# A minibinder on the surface of Alistipes adenylate kinase

The binder covers a surface of Alistipes adenylate kinase that mixes hydrophobic side chains with arginines. Short helices and a loop form one side, and a longer helix forms the other.

Target sequence: MINIVLFGAPGCGKGTQAQRLKEHYGIDHVSTGEVIRDEIRRGTELGRSMEQYIREGRLAPDEIVIGMIANYVAGHKEAKGCIFDGFPRTTVQAEEFDRILAGHGLKVDIMVDIHVPEEELVKRILLRGKDSGRADDASEEVIRGRLDVYRKQTAVVADYYASQNKYASVDGVGTMDEVFGRIAAVIDGLK

Starting binder, 63 residues: MTLEDVLYDQYEKFRDEVDEIMEAHGVEKVEDIAKSPALKDLLALLKEKGSLEDFREALIDAN

A model of the two together, with the target as the first chain:
Amino acid sequence: MINIVLFGAPGCGKGTQAQRLKEHYGIDHVSTGEVIRDEIRRGTELGRSMEQYIREGRLAPDEIVIGMIANYVAGHKEAKGCIFDGFPRTTVQAEEFDRILAGHGLKVDIMVDIHVPEEELVKRILLRGKDSGRADDASEEVIRGRLDVYRKQTAVVADYYASQNKYASVDGVGTMDEVFGRIAAVIDGLK
Amino acid sequence: MTLEDVLYDQYEKFRDEVDEIMEAHGVEKVEDIAKSPALKDLLALLKEKGSLEDFREALIDAN
Repeated sequence: MINIVLFGAPGCGKGTQAQRLKEHYGIDHVSTGEVIRDEIRRGTELGRSMEQYIREGRLAPDEIVIGMIANYVAGHKEAKGCIFDGFPRTTVQAEEFDRILAGHGLKVDIMVDIHVPEEELVKRILLRGKDSGRADDASEEVIRGRLDVYRKQTAVVADYYASQNKYASVDGVGTMDEVFGRIAAVIDGLK
Repeated sequence: MTLEDVLYDQYEKFRDEVDEIMEAHGVEKVEDIAKSPALKDLLALLKEKGSLEDFREALIDAN
């Protein structure tokens, strides 16, 4: 049983790595968005509440998302483990996530943070914009602002798990196989 | 995907219109639209542009 919190900035290759980890370890991969869409589709009380916030253009309070994750964990106790993508995003969510898992005799084993230097991410995003004819100074400033917000949000969750010796930053520069090998080495080291 | 990413995507698509909304409400940063009455005007703009449902899908992923 292995439960991983997976982080990585946009453009880091997180989705590809998540799929390979899922196949290699035989664990599930779930995003917060998938859980939310399922609850909305099924018309649950939490799903209806979430749908109202979405209609208003707002994020739901932490307790709504936490409740949905609790329902997911309760319904998937037989899994060999899971890669959690997009949750937790706050210290409150991380604390409650630990409580939810502990209530089922489970835990977060590791937070894996795929790190790509900002200049590499900016370069990749600008090259995509250049192909569309939209690269300019304003676009770069916006891109850097987004990455800064991402880093601040990630740092809060990273600090929480690092305090428990459950944090690993993995170099995300290299081939997909090289990055996968680095992530797998971290996971295999948990024994 | 963060709320800030979702809001900045709309800003990139509709810069002039979003700038006008922000100015009308005294909002200095795009990410602050969500904490302001400007949000209602943004939703109306997105509906008028046919982008509201795409925005809602992205917002789900931002939770």

All structures and outcomes here come from computer prediction, with nothing measured in a lab. Each mutant is built from and compared with the reference, the best design so far, and all mutations are in the binder.

## The binder's first helix and C-terminal region

What does E4D/L43F do? Binder E4 rests on target V149 and hydrogen bonds to target Q153, while binder L43 lies against target E56 and G57. Predicted binding is much weaker. D4 loses the hydrogen bond, F43 keeps the leucine's partners, and binder Y11 reaches target V142. These modest shifts do not explain so large a drop.

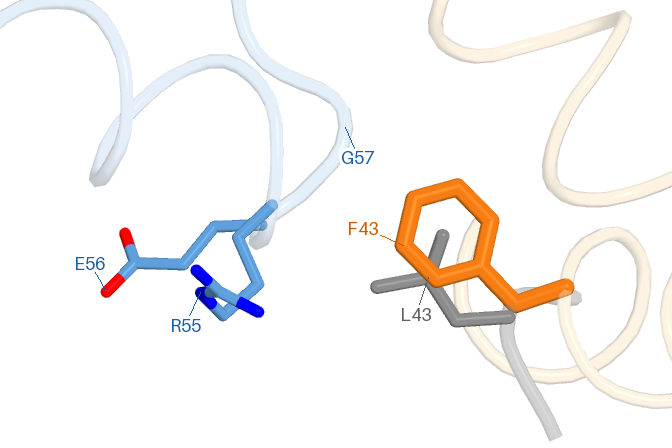
L43F beside target R55, E56 and G57, with the old side chain gray, the new one orange and target residues blue. Throughout, dashed lines are the polar contacts of just the one model drawn; the text counts only contacts that most of the models share.

How does D5F/N63Q fare? Binder D5 only grazes target P10 and R146. Binder N63 sits against target I36, M50 and L59 and hydrogen bonds to the backbone of target A60. Predicted binding is about the same. F5 settles onto target P10 and R146, and the longer Q63 adds target I54 and a hydrogen bond to the target's R58 backbone. However, binder L59 loses touch with target L59, which may offset the gains.

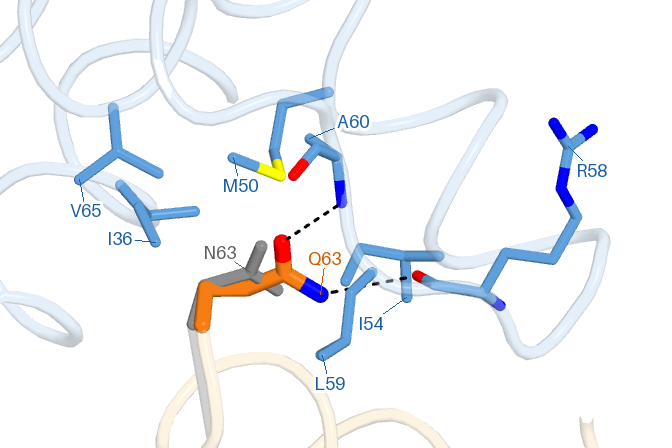
N63Q among target I36, M50, I54, R58, L59 and A60.

What happens with Y8W/D61A? Binder Y8 lies on target V142 and R146, and binder D61 forms a salt bridge with target R37 and a backbone hydrogen bond with target R89. The pair is predicted to weaken binding greatly. W8 finds no stable contact, A61 keeps only the backbone bond, and binder E57 loses its backbone bond to target R37. With both sides of the interface disturbed, either mutation could be responsible.

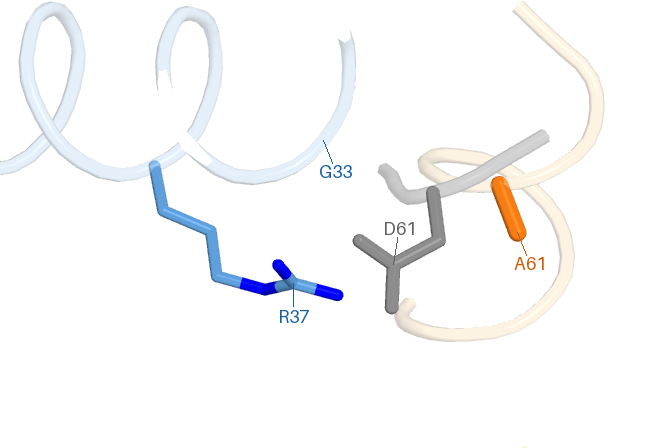
D61A near target G33 and R37.

And E12L/D61Y? Binder E12 brushes target S139 and V142, while binder D61 pairs with target R37. The modelled interaction gets weaker. L12 hardly reaches the target. Y61 lies against target G33 and R37 and hydrogen bonds to the arginine, but the salt bridge and binder E57's backbone bond are gone. A neutral ring may be a poor substitute for a negative charge here.

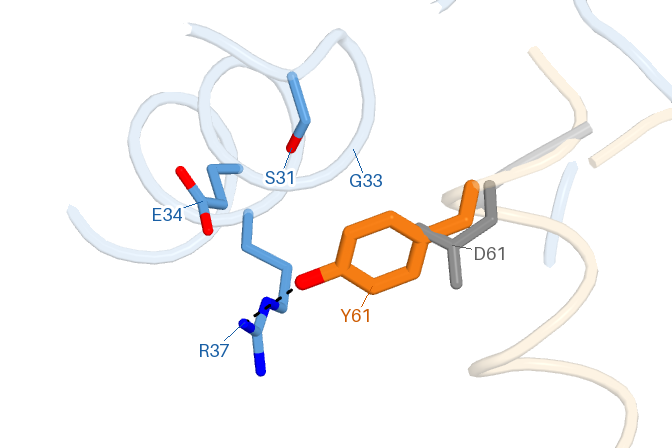
D61Y beside target S31, G33, E34 and R37.

What comes of E57M/N63A? Binder E57 holds target R37 through a salt bridge and a backbone hydrogen bond, and binder N63 nestles against target I36, M50 and L59. This mutant is predicted to bind far more weakly, and it has no reliable placement on the target. Methionine cannot form a salt bridge and alanine has little reach, so both losses plausibly contribute.

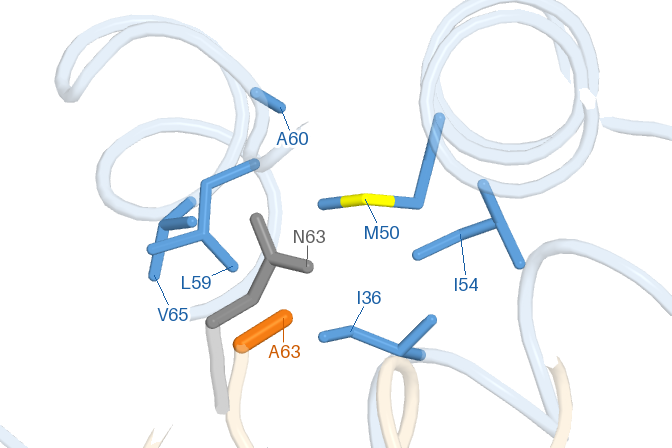
N63A with target I36, M50, I54, L59 and A60.

Where does K29E/N63Q lead? Binder K29, in a loop, has no lasting target contact, whereas binder N63 touches target I36, M50, L59 and A60. Predicted binding hardly moves. E29 also stays clear of the target, so its reversed charge probably matters little. Q63 again gains target I54 and R58 while the contact between the two chains' L59 residues disappears.

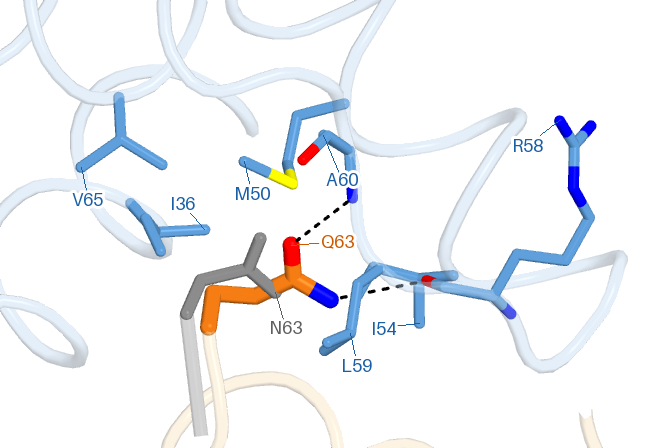
N63Q next to target I36, M50, I54, R58, L59 and A60.

## The two ends of the binder

What is the effect of L3Q/E4A? Binder L3 leans on target L59, and binder E4 contacts target V149 and Q153. The pair is predicted to strengthen binding, and it becomes the reference. Q3 still meets target L59. A4 keeps target V149 without the hydrogen bond to target Q153, while binder Y11 and E31 gain target V142 and V149, respectively. A small side chain may let the first helix sit better, though the two mutations cannot be separated. That hydrogen bond, also absent with D4, appears dispensable.

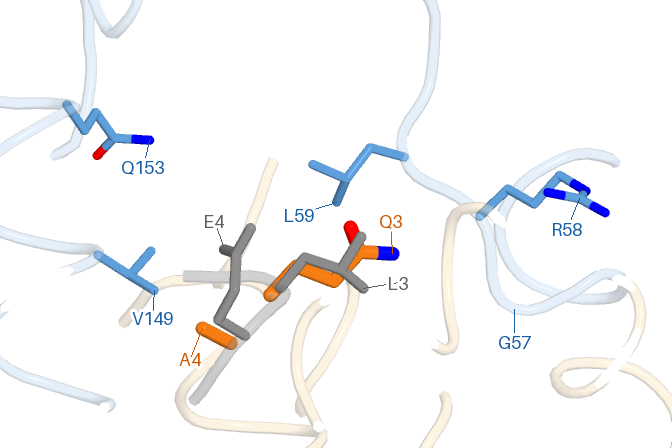
L3Q/E4A with target G57, R58, L59, V149 and Q153.

How about R56M/N63Q? Binder R56 lies along target I54 and R55, hydrogen bonding to the latter's backbone despite their like charges. Binder N63 has its earlier partners, plus a backbone bond to target R89. The modelled interaction is essentially unchanged. M56 keeps the packing and sheds both the repulsion and the hydrogen bond, perhaps an even trade. Q63 adds target I54 and R58 as before.

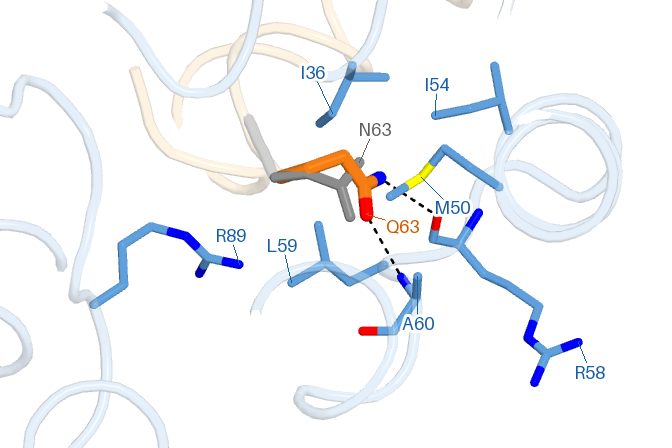
N63Q amid target I36, M50, I54, R58, L59, A60 and R89.

What does T2Y/L39N bring? Binder T2 skims target R89, V149 and Q153, and binder L39 rests on target G57 and R58. Together the mutations are predicted to diminish binding. Y2 lies on target Y150, Q153 and T154, N39 hydrogen bonds to the backbone of target E56 and G57, and binder N63 loses target R89. The new polar bonds may not repay the lost leucine packing, or the tyrosine may shift the binder.

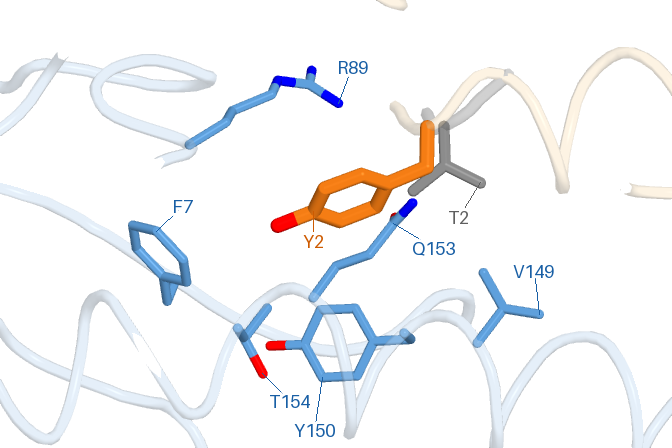
T2Y near target R89, V149, Y150, Q153 and T154.

## Around the target's G57 loop

How does E31Q/L59W turn out? Binder E31 touches target V149, and binder L59 fits against target I54, G57, R58 and L59. Predicted binding is far weaker. Q31 keeps its contact, but W59 retains only target I54, and binder Q3, L43 and R56 each lose a hold on this region. The tryptophan is probably too bulky to lie against the loop.

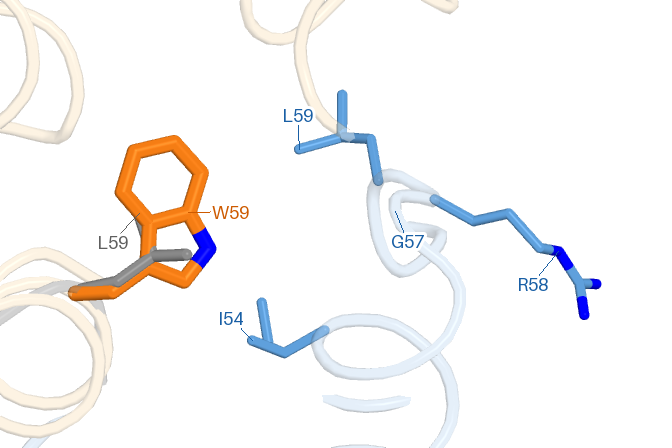
L59W against target I54, G57, R58 and L59.

What follows from L43A/A62M? Binder L43 covers target E56 and G57, while binder A62 is only just in reach of target L59 and R89. The modelled interaction gets much weaker. A43 scarcely meets target G57, and M62 adds no real packing. Binder R56 gains a salt bridge to target E51 but leaves target I54, and binder M1 and Q3 lose contacts. Shortening the leucine may remove support for the loop.

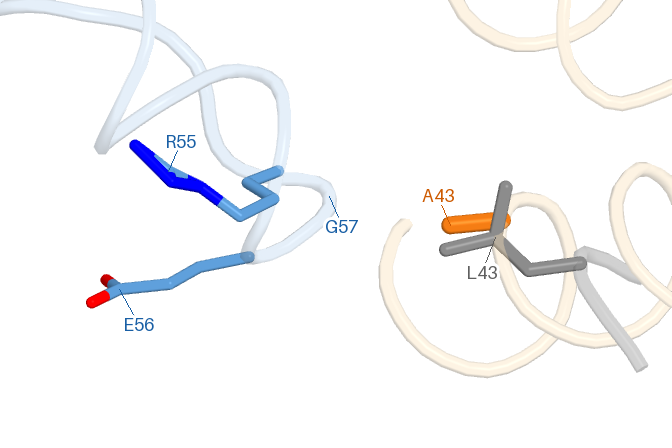
L43A beside target R55, E56 and G57.

What about F55A/N63Q? Binder F55 makes only glancing contact with target G57, and binder N63 sits by target I36, M50 and L59. The mutant is predicted to bind much more weakly, with no dependable docked position. Since Q63 is tolerated in other mutants, F55A is the likelier cause. The phenylalanine may brace the binder's own core.

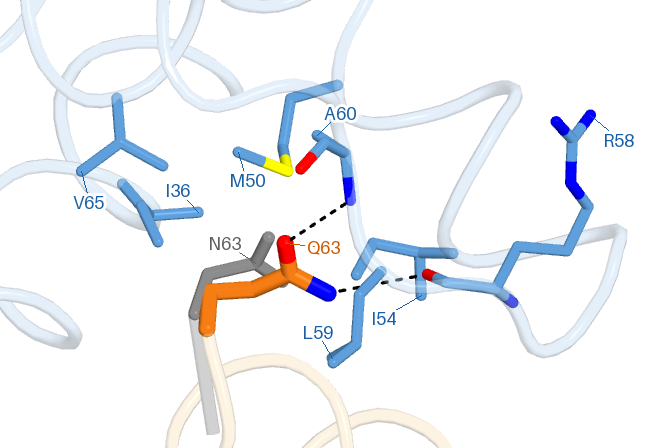
N63Q with target I36, M50, I54, R58, L59 and A60.

What happens with E31P/N63Q? Binder E31 lies on target V149, and binder N63 contacts target I36, M50, L59, A60 and R89. This pair is predicted to boost binding and is carried forward as the reference. P31 barely reaches the valine, Q63 adds target I54 and R58, and binder R15 and F55 gain target A138 and G57, respectively. Earlier Q63 mutants show no gain, so the proline may help, perhaps by stiffening the binder's third helix, but it is never tested alone.

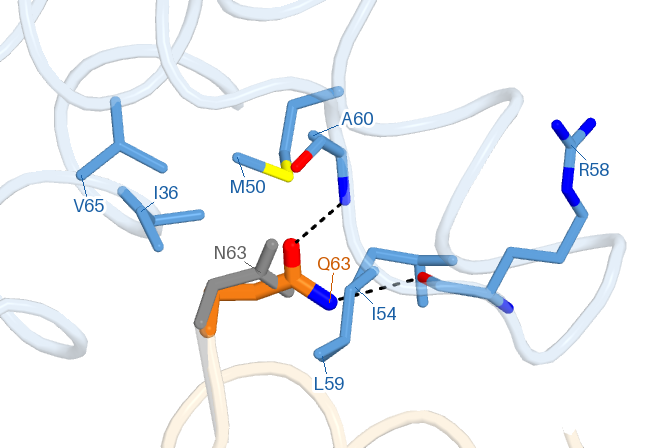
N63Q surrounded by target I36, M50, I54, R58, L59 and A60.

## Along the target's V142–V149 stretch

What does Y8R/D61K do? Binder Y8 spreads over target V142, G145 and R146, and binder D61 is salt-bridged to target R37. Predicted binding is far weaker, and the complex has no trustworthy arrangement. Each mutation would put a positive charge near a target arginine, so repulsion probably compounds the loss of the ring and the salt bridge.

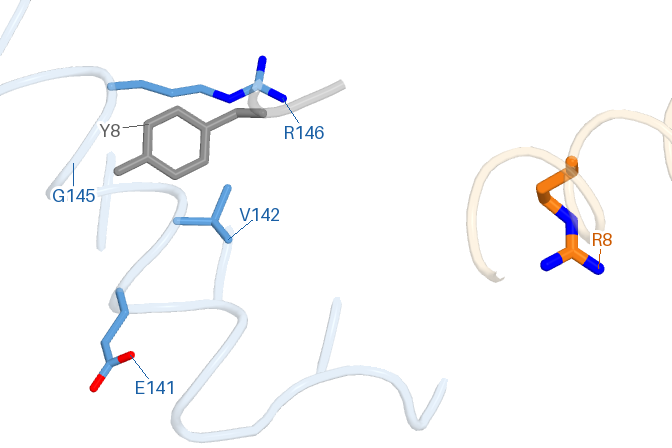
Y8R, laid onto the reference's pose, with target E141, V142, G145 and R146.

How does Q3F/Y8T compare? Binder Q3 touches target L59 and now hydrogen bonds to the backbone of target G57, while binder Y8 covers target V142, G145 and R146. The pair is predicted to weaken binding. F3 keeps the packing but cannot make that bond, and T8 has no persistent contact. Threonine is probably too short to replace the ring.

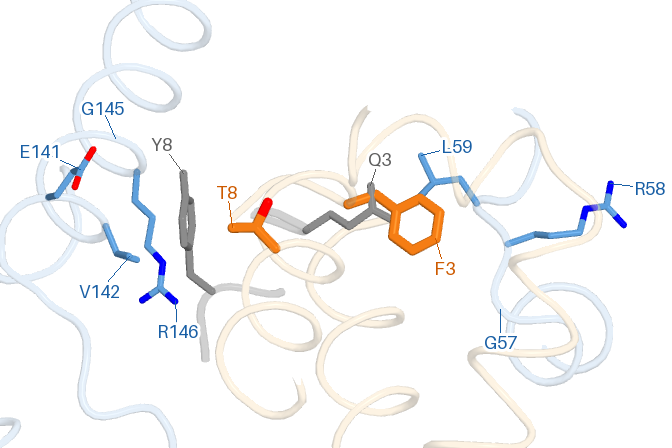
Q3F/Y8T with target G57, R58, L59, V142, G145 and R146.

What comes of A4E/Q10Y? Binder A4 rests on target V149, and binder Q10 makes no regular target contact. The modelled interaction gets weaker. E4 touches the valine without regaining target Q153, Y10 stays off the target, and binder R15, F55 and Q63 each lose a contact. An acid may suit this hydrophobic spot poorly, in keeping with the earlier E4 and D4 designs, although Y10 could also contribute.

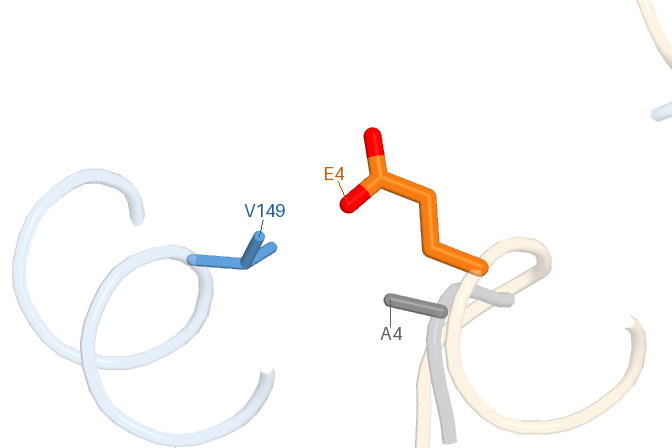
A4E beside target V149.

## What the target wants

The best design carries L3Q/E4A/E31P/N63Q. It has a confidently modelled interface and is predicted to bind far more tightly than the start.

Final binder: MTQADVLYDQYEKFRDEVDEIMEAHGVEKVPDIAKSPALKDLLALLKEKGSLEDFREALIDAQ

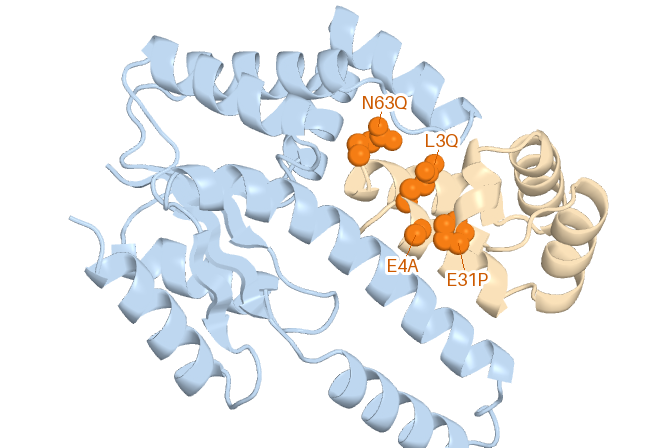
The final complex, with the target pale blue, the binder pale orange and the side chains that differ from the start as orange spheres.

Because mutations come in pairs, preferences at single positions are inferences. The predictions favor acids facing the target's arginines: binder E57 and D61 at target R37, with the untested binder D9 paired to target R146. They favor medium-sized hydrophobic residues on the target's I54–L59 stretch, supplied by binder L43, L59 and the untested I60, with F55 behind them. Amides at binder positions 3 and 63 can both pack and hydrogen bond to the target loop's backbone.

On the other side, the predictions favor tyrosine at binder position 8 over target V142, G145 and R146, and a small alanine at position 4 against target V149. Proline at binder position 31 may add support.

They disfavor removing or reversing the charges at binder 57 and 61, replacing binder Y8, enlarging binder L59, trimming binder F55, and changing binder L43 to either alanine or phenylalanine. Extra contacts alone do not ensure stronger predicted binding.